# Redesigning a nanobody against a single-strand DNA-binding protein

The target is the single-strand DNA-binding protein of *Rhodothermus profundi*.

Target sequence: MGQEHLQRTVNQVILLGRLAVLPERMSEEKGLPVCRMQLVTEEWTHDAAGALTTRTEHHVLQAEGALADFCLQRLVPGQQLYIEGVLRRNEQAAHGQPWPVVVHVQKLLVASWKTDIEAEDREPQ

Starting nanobody, numbered sequentially along the chain: EVQLVESGGGLVQAGESLRLSCAASGSIYGIFSTGWYRQPPGKQREGVAAIPGGGDTLYAESVKGRFAISKANAKNTVYLQMNSLRPEDTAVYYCKVSKAAGSYWGQGTQVTVSS

Backbone model:
């Protein structure tokens, strides 16, 4: 009998972006806290003529439990976040209407930018 | 709301340099990227140089090696050093900043490079 394979699919999202607004507390699910966040990412590319172009995307994130509590307590707009999660669709909002796809957060890390040293503030020798 | 004021434009000869400045004021918390764009006569506005979130600088191919973008965070000011200017660099130059809520543009400053 050969090696058995279960059909395996992949549902994985990785994002590095900035928090757009304060995390929003949502209704609890199964007695767990839930928060919603909006993450902004930018993609910079060159067009065919070599000019810079940018694409900005807004992502809806949802966290539950202790992670939701952390986000609600600690995160502020502008913070850089590294996100791992999965895509989920909520079928409860309205029957027959398109549902937003959210990223259910599985891992969240707060990243920070180095402070640049300003050359224009130095006095000449 | 973010206000952007560009300065430093003018008329120069080919081969000369200019430094553009863009001072940001107002609700500047949460700006995550800045850039310089230009609109040549009769053409669409195009991206020239940028500091995306993360601090790495990016340049349009036509200006690499000649232009340098930088910022002075203590002054909330972004600069574009333009060296070895060419007549095709003639354009209105615009500063742009991005926040999650949207982008903000300056009024533009004219750069004219003559032969």
């Amino acid at each position: 009998m050969g090696q058995e394979h279960l059909q395996r699919t992949v549902n994985q999202v990785i994002l590095l972006g900035r928090l757009a607004v304060l995390p929003e507390r949502m209704s609890e699910e199964k007695g767990l806290p839930v928060c919603r966040m909006q993450l902004v990412t930018e993609e910079w590319t060159h067009d065919a003529a070599g000019a810079l172009t940018t694409r900005t995307e807004h992502h809806v994130l949802q966290a539950e439990g202790a992670l939701a509590d952390f986000c609600l307590q600690r995160l502020v707009p502008g913070q850089q976040l590294y996100i791992e999660g999965v895509l989920r669709r909520n079928e409860q909002a309205a029957h027959g209407q398109p549902w937003p796809v959210v990223v259910h957060v599985q891992k969240l890390l707060v990243a920070s930018w180095k402070t640049d040293i300003e050359a224009e503030d130095r006095e000449p020798q | 709301e973010v206000q952007l004021v560009e300065s430093g434009g003018g008329l120069v000869q080919a081969g000369e340099s200019l430094r553009l400045s863009c001072a940001a004021s107002g609700s500047i918390y949460g700006i995550f990227s800045t850039g310089w764009y230009r609109q040549p006569p009769g053409k669409q506005r195009e991206g020239v140089a940028a500091i995306p979130g993360g601090g790495d600088t990016l340049y349009a191919e036509s200006v690499k090696g000649r232009f340098a973008i930088s910022k002075a965070n203590a002054k909330n000011t972004v600069y574009l050093q333009m060296n070895s200017l060419r007549p095709e660099d003639t354009a209105v130059y615009y500063c742009k900043v991005s926040k999650a809520a949207g982008s903000y543009w300056g009024q533009g400053t004219q750069v004219t490079v003559s032969s």

All structures and binding effects here come from computation, not measurement.

## Step 1: Y29K, F32R and S33M

Problem: Do Y29K, F32R and S33M, all in the binder's CDR1, improve recognition of the target?

Solution: No, predicted recognition worsens sharply. Originally, F32 rests against target R18 and E42, S33 hydrogen-bonds to that glutamate, and Y29 has no steady partner. The variant cannot be placed reliably, and no single replacement can be blamed. The starting design remains the parent sequence.

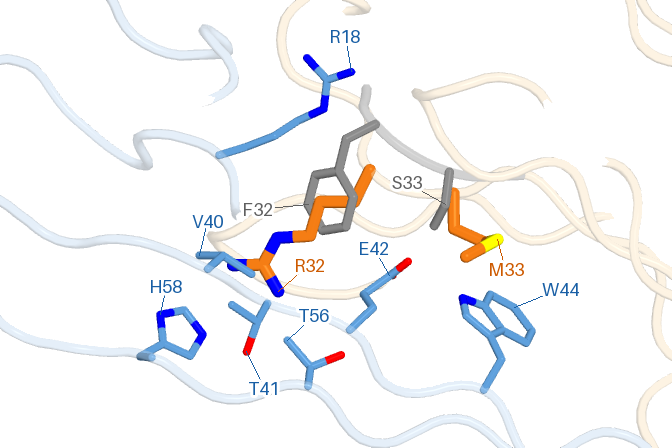
F32R and S33M, overlaid on the earlier pose near target R18, E42 and W44, with old side chains gray, new ones orange and target residues blue. In every panel, a dashed line is a polar contact in that particular model; the text goes by what most predictions agree on, which may be fewer bonds.

## Step 2: L58F

Problem: True or false: compared with the parent sequence, L58F changes binding very little.

Solution: False; predicted binding deteriorates severely. L58 in CDR2 nestles against target W44 and L52, whereas phenylalanine leaves the binding geometry uncertain. The rigid ring may be too bulky for this hydrophobic patch.

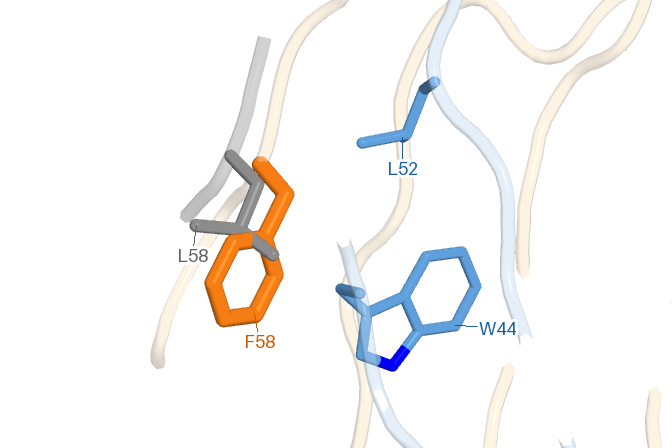
L58F beside target W44 and L52.

## Step 3: G53L

Problem: In what direction, if any, does G53L move binding?

Solution: Upward, in the prediction. G53 in CDR2 only grazes target E42. With leucine, the binder shifts and position 53 lies against target G17, R18 and Q80, probably covering surface that glycine cannot reach. G53L joins the parent sequence.

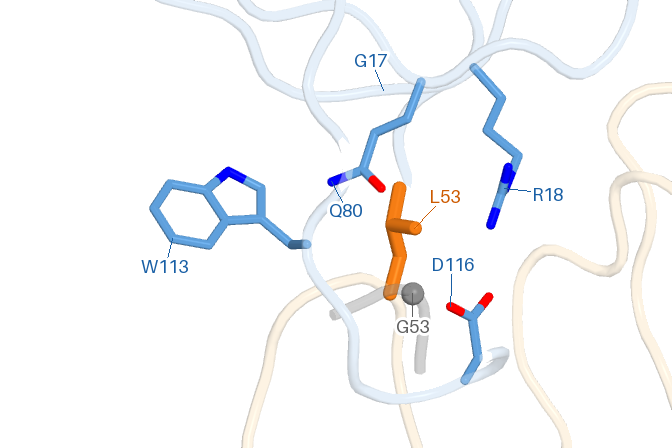
G53L near target G17, R18 and Q80.

## Step 4: I51L, L53A and S98A

Problem: Which binds more strongly, the parent sequence or a variant with I51L, L53A and S98A?

Solution: The parent sequence, by a wide predicted margin. No dependable complex emerges for the variant. Trimming L53 plausibly sacrifices its packing against target G17, R18 and Q80. However, the replacements at I51, which has no steady target contact, and S98, which brushes target E42, could also contribute.

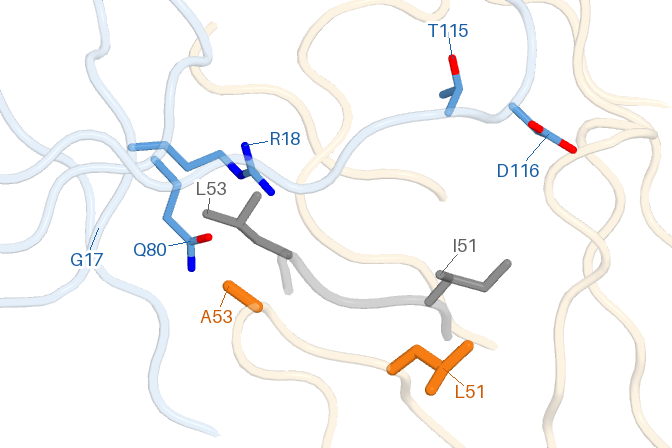
L53A and I51L, with target G17, R18 and Q80.

## Step 5: A100M

Problem: Is the A100M variant a stronger binder?

Solution: No, it is predicted to be weaker. A100 in CDR3 fits against target A20 and V40. Methionine keeps only the A20 contact as the pose shifts, suggesting that there is little room for a long side chain.

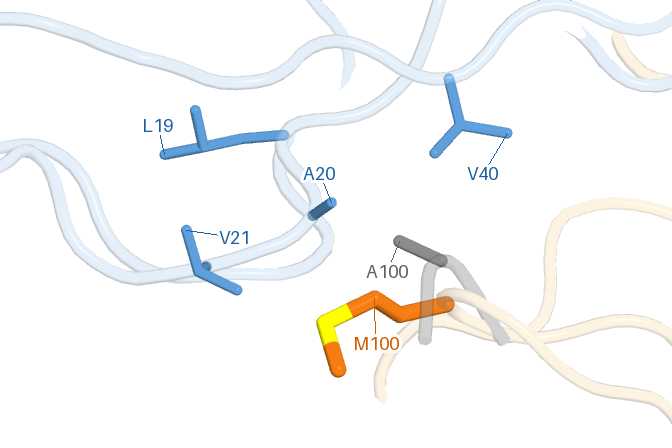
A100M near target A20 and V40.

## Step 6: P52T, L53Y and G54L

Problem: Suppose CDR2 carries P52T, L53Y and G54L. Does the nanobody become a poorer binder?

Solution: Yes, a poorer one in the model. Y53 keeps target Q80 and hydrogen-bonds to the backbone of target L16, a residue that both Y53 and L54 lean on. In the shifted pose, binder Y29 and Y37 also reach target P77 and W44, respectively.

But T52 only skims target W44, where proline packed, and position 53 loses target G17 and R18. The new contacts apparently fail to make up for the old.

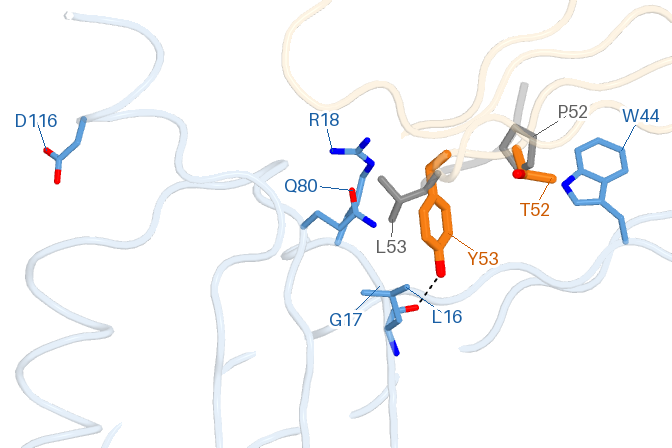
L53Y and P52T among target L16, W44 and Q80.

## Step 7: I51S

Problem: Does I51S improve recognition of the target?

Solution: No, computed recognition worsens. Neither residue at this CDR2 position touches the target steadily, so contacts do not explain the result. Isoleucine may support the loop from within.

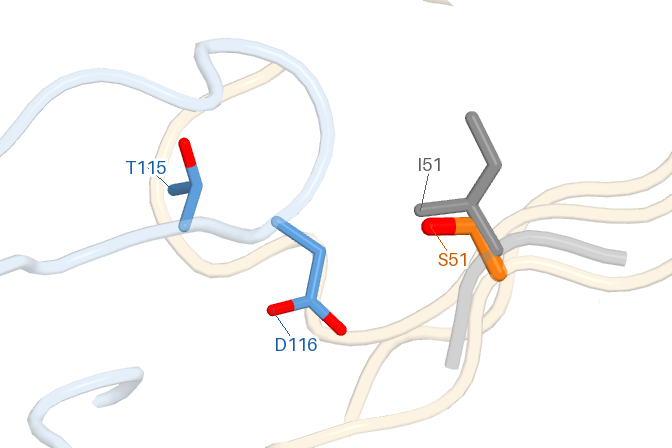
I51S, with target T115 and D116.

## Step 8: I31W

Problem: True or false: I31W makes little difference to binding.

Solution: False; modelled binding deteriorates. The backbone of I31 in CDR1 hydrogen-bonds to target R18, while W31 makes only glancing contact with it. A bulky side chain can presumably pull even a backbone bond out of alignment.

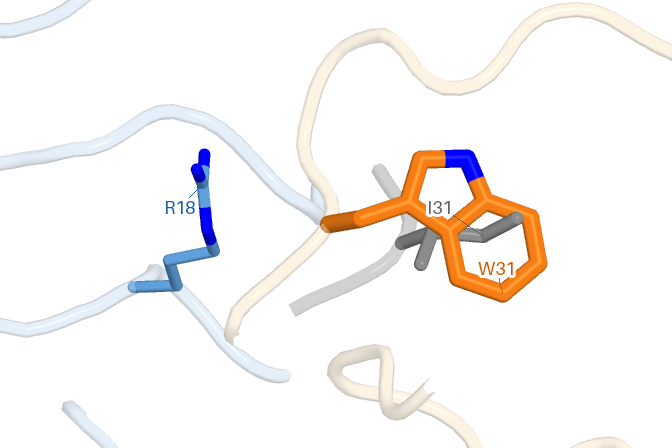
I31W beside target R18.

## Step 9: L58G

Problem: Which way, if at all, does L58G move binding?

Solution: Steeply downward, the prediction says. Glycine removes the side chain that meets target W44 and L52, and the binder has no convincing placement. With phenylalanine also faring badly, this site seems to need something of leucine's size and shape.

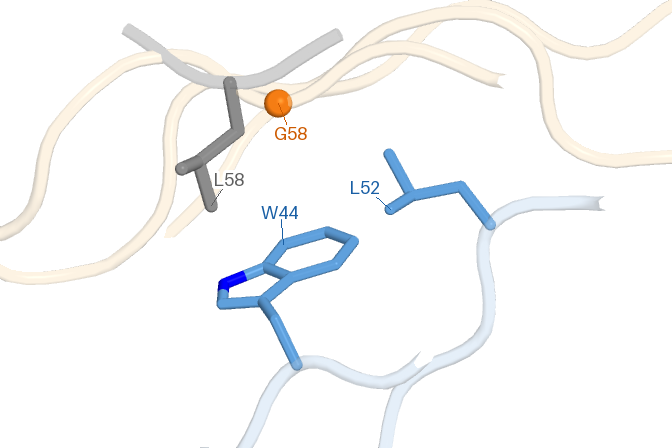
L58G next to target W44 and L52.

## Step 10: G30R

Problem: Rank G30R against the parent sequence: which binds more strongly?

Solution: Neither; they look equivalent in the model. G30 in CDR1 lightly touches target R18 and G78. In a shifted pose, R30 hydrogen-bonds through its backbone to target R18, bonds to the backbone of target P77 and rests on G78. The cost of immobilizing a flexible arginine may cancel these gains. The parent sequence keeps glycine.

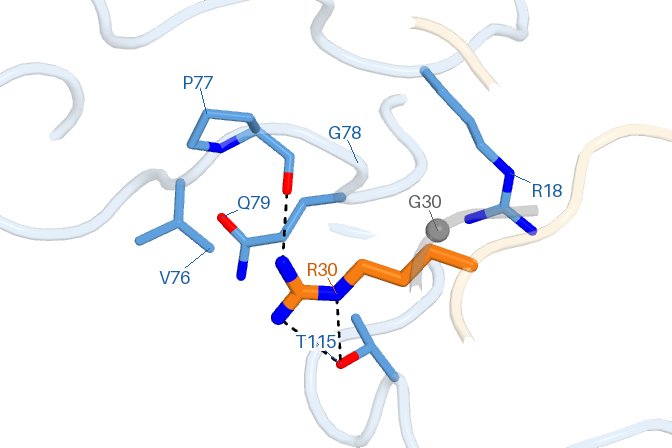
G30R near target R18, P77 and G78.

## Step 11: S98L

Problem: Does S98L make a stronger binder?

Solution: No, it is expected to be weaker. S98 in CDR3 just reaches target E42, whereas leucine presses against target E42 and T56. Covering a charged carboxylate with a group that cannot hydrogen-bond is a likely penalty.

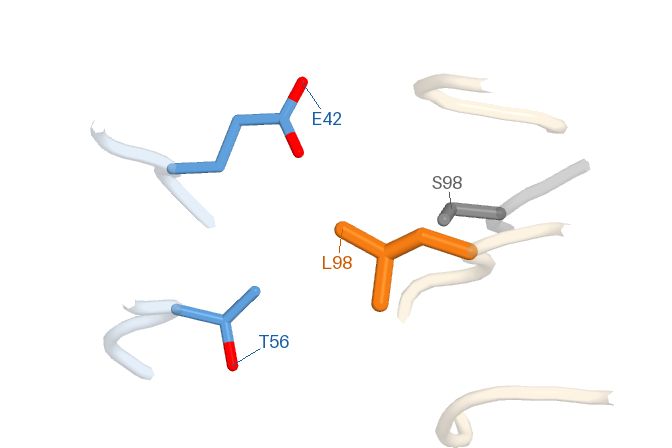
S98L beside target E42 and T56.

## Step 12: F32Y

Problem: Suppose F32Y is present. Does binding suffer?

Solution: Yes, predicted binding is poorer. F32 sits against target R18, V40, T41 and E42, and tyrosine loses T41. As the pose shifts, binder L53 gains a backbone hydrogen bond to target E42 but leaves Q80, and binder A100 leaves target V40. Accommodating the hydroxyl seems to disturb packing elsewhere.

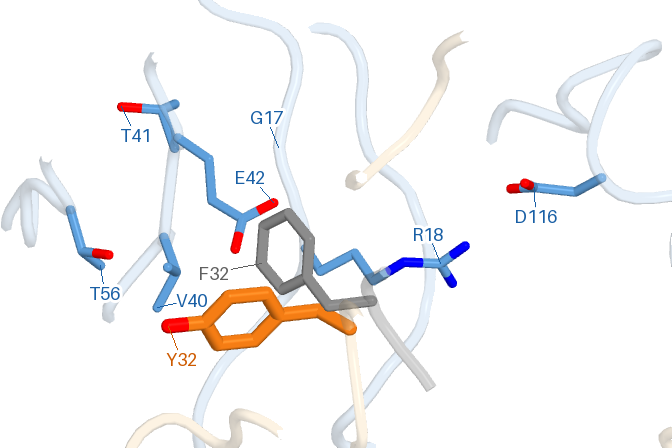
F32Y among target R18, V40, T41 and E42.

## Step 13: Y29W

Problem: Does Y29W give better recognition of the target?

Solution: No; predicted recognition is essentially unaffected. Y29 in CDR1 now lies against target G78, while tryptophan merely brushes target P77. Neither ring seems to contribute much in this pose, and tyrosine stays.

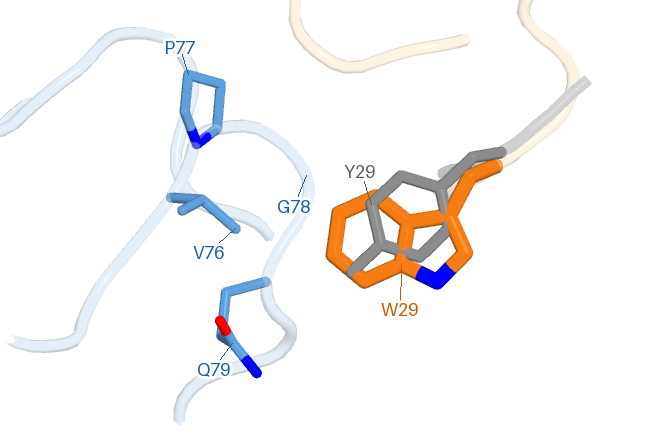
Y29W near target P77 and G78.

## Step 14: S33K

Problem: True or false: S33K leaves binding nearly unchanged.

Solution: False; computed binding deteriorates greatly. S33 hydrogen-bonds to target E42. Lysine could in principle pair with that glutamate, yet the variant finds no reliable orientation. Its length probably outweighs its complementary charge.

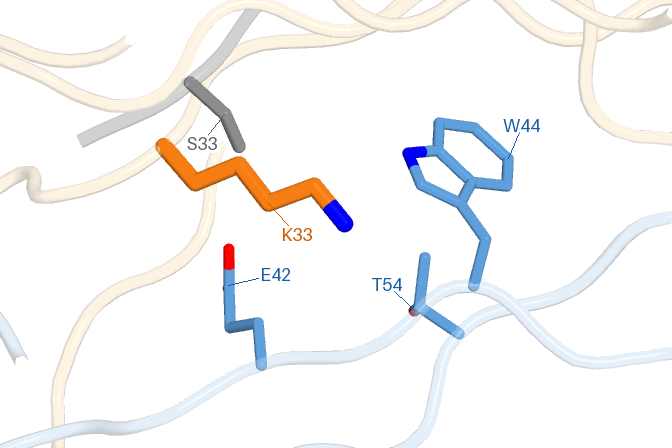
S33K, with target E42, W44 and T54.

## Step 15: S33L

Problem: In what direction, if any, does S33L shift binding?

Solution: Far downward, as modelled. Leucine cannot reproduce serine's side-chain hydrogen bond to target E42, and the complex again becomes uncertain. Charged and hydrophobic replacements both fare badly, pointing to a need for something small and polar.

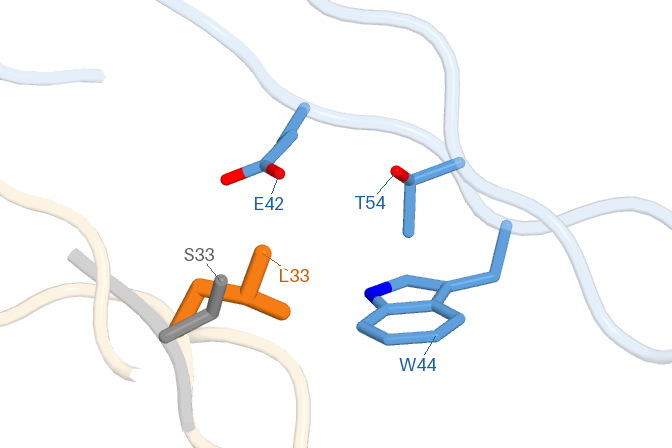
S33L near target E42, W44 and T54.

## Step 16: F32M

Problem: Rank F32M against the parent sequence: which binds more strongly?

Solution: The variant is predicted to be stronger. Methionine keeps phenylalanine's target partners: R18, V40, T41 and E42. The pose adjusts, however, so that binder G30 gains a backbone hydrogen bond to target R18, S33 meets target W44, and A100 reaches target R18. A flexible side chain may let its neighbors settle closer than either aromatic ring does. F32M joins G53L in the parent sequence.

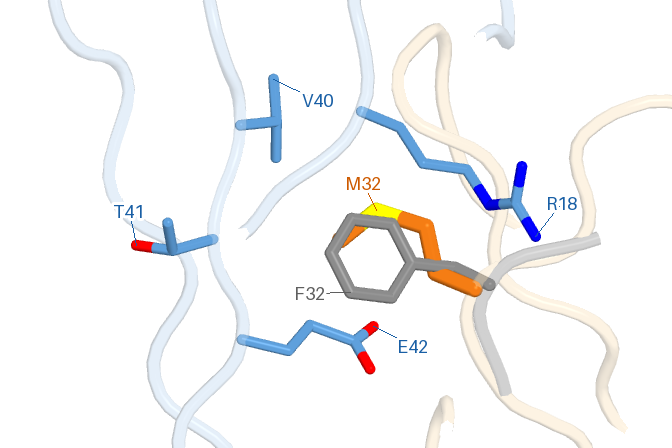
F32M against target R18, V40, T41 and E42, with the old binder overlaid on the new pose.

## Step 17: I28T, Y29W and P52V

Problem: Is the variant with I28T, Y29W and P52V a stronger binder?

Solution: Yes, stronger by prediction. In the current parent sequence, Y29 lies along target G78 and W113 through D116, hydrogen-bonding to the K114 backbone. W29 bonds instead to the backbone of target P77 and covers G78, Q79, W113 and K114. V52 preserves proline's packing on target W44, and position 28 has no steady contact either way.

Y29W alone was neutral before F32M, so the gain could reflect its new surroundings, the other replacements, or both. All three are carried forward.

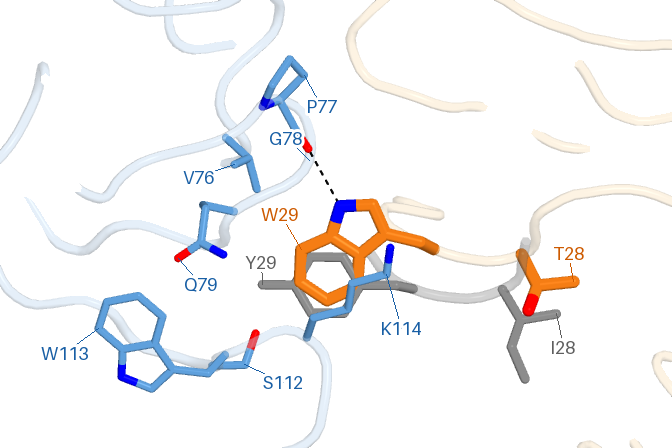
Y29W and I28T, with target P77, G78, Q79, W113 and K114.

## Step 18: W29F, L53G and A100G

Problem: Suppose W29F, L53G and A100G come together. Is the result a poorer binder?

Solution: Yes, it is modelled as poorer. F29 retains target G78 and Q79 but loses W113, K114 and the bond to P77, having no ring NH to donate. G53 gives up target Q80. G100 only grazes target V40, where alanine packed against R18, A20 and V40. Any of these losses could contribute.

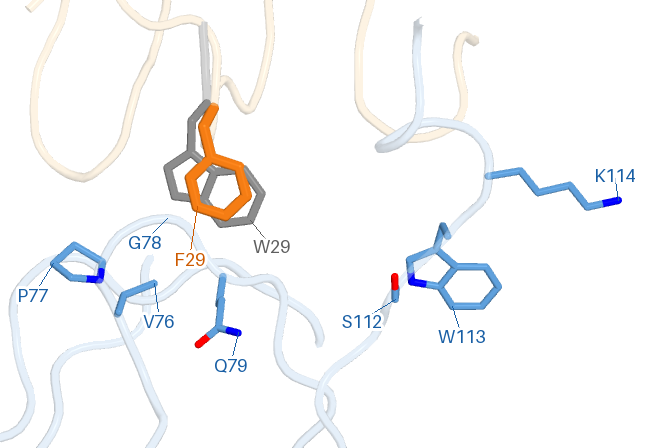
W29F among target P77, G78, Q79, W113 and K114.

## Step 19: I31Q

Problem: Does I31Q improve recognition of the target?

Solution: No, predicted recognition is far worse. Glutamine keeps the backbone hydrogen bond to target R18 and even adds packing against target W113, so the contacts leave this large drop unexplained.

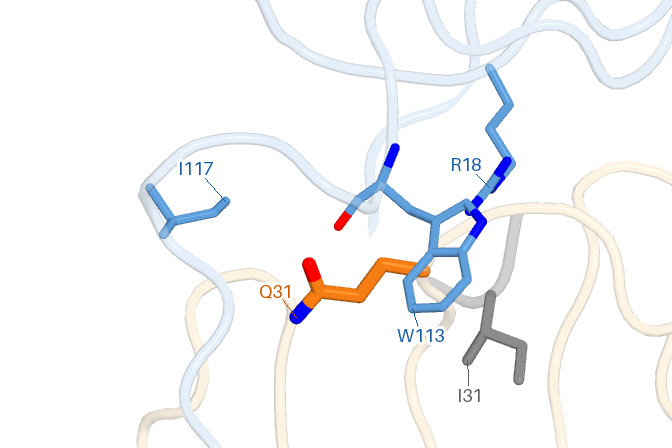
I31Q near target R18, W113 and I117, with the old binder overlaid on the new pose.

## The resulting design: I28T, Y29W, F32M, P52V and G53L

The best design comes from step 17. Its predicted binding is far better than the starting nanobody's, and its interface is modelled with confidence.

Final sequence: EVQLVESGGGLVQAGESLRLSCAASGSTWGIMSTGWYRQPPGKQREGVAAIVLGGDTLYAESVKGRFAISKANAKNTVYLQMNSLRPEDTAVYYCKVSKAAGSYWGQGTQVTVSS

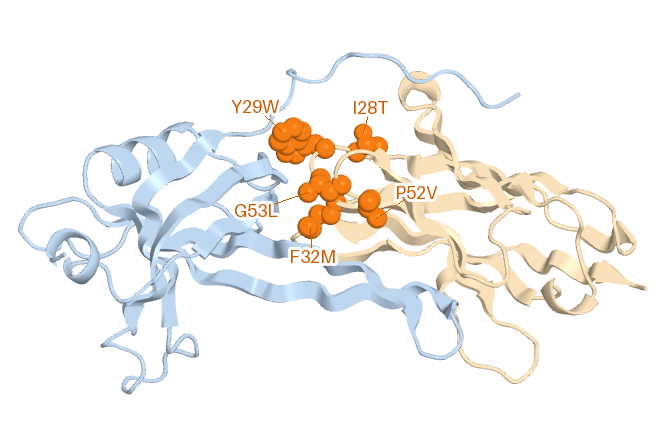
The whole final complex, with the target pale blue, the binder pale orange and side chains that differ from the start as orange spheres.

## What this target wants from a binder

Around target R18, V40 and E42, the predictions favor a close, uncrowded fit: flexible methionine at binder position 32, alanine at 100, and serines at 33 and 98, both of which hydrogen-bond to E42 in the final design.

Target W44 suits modest aliphatic side chains, supplied by binder A50, V52 and L58. To the sides, the models favor leucine at 53 against target Q80 and accommodate tryptophan at 29 by target P77 and W113, although that tryptophan's own benefit is unproven.

The framework adds contacts that no step tests. Binder G47, Y59 and E61 use their backbones to hydrogen-bond with target L52, H46 and G50, respectively, and binder K75 forms a salt bridge with target E123.

The predictions discourage larger side chains at binder positions 33, 98 and 100, tyrosine at 32, and glycine or phenylalanine at 58. They also favor keeping I31 and I51, whose importance the contacts understate. Throughout, an added contact is a poor guide unless the surrounding fit survives.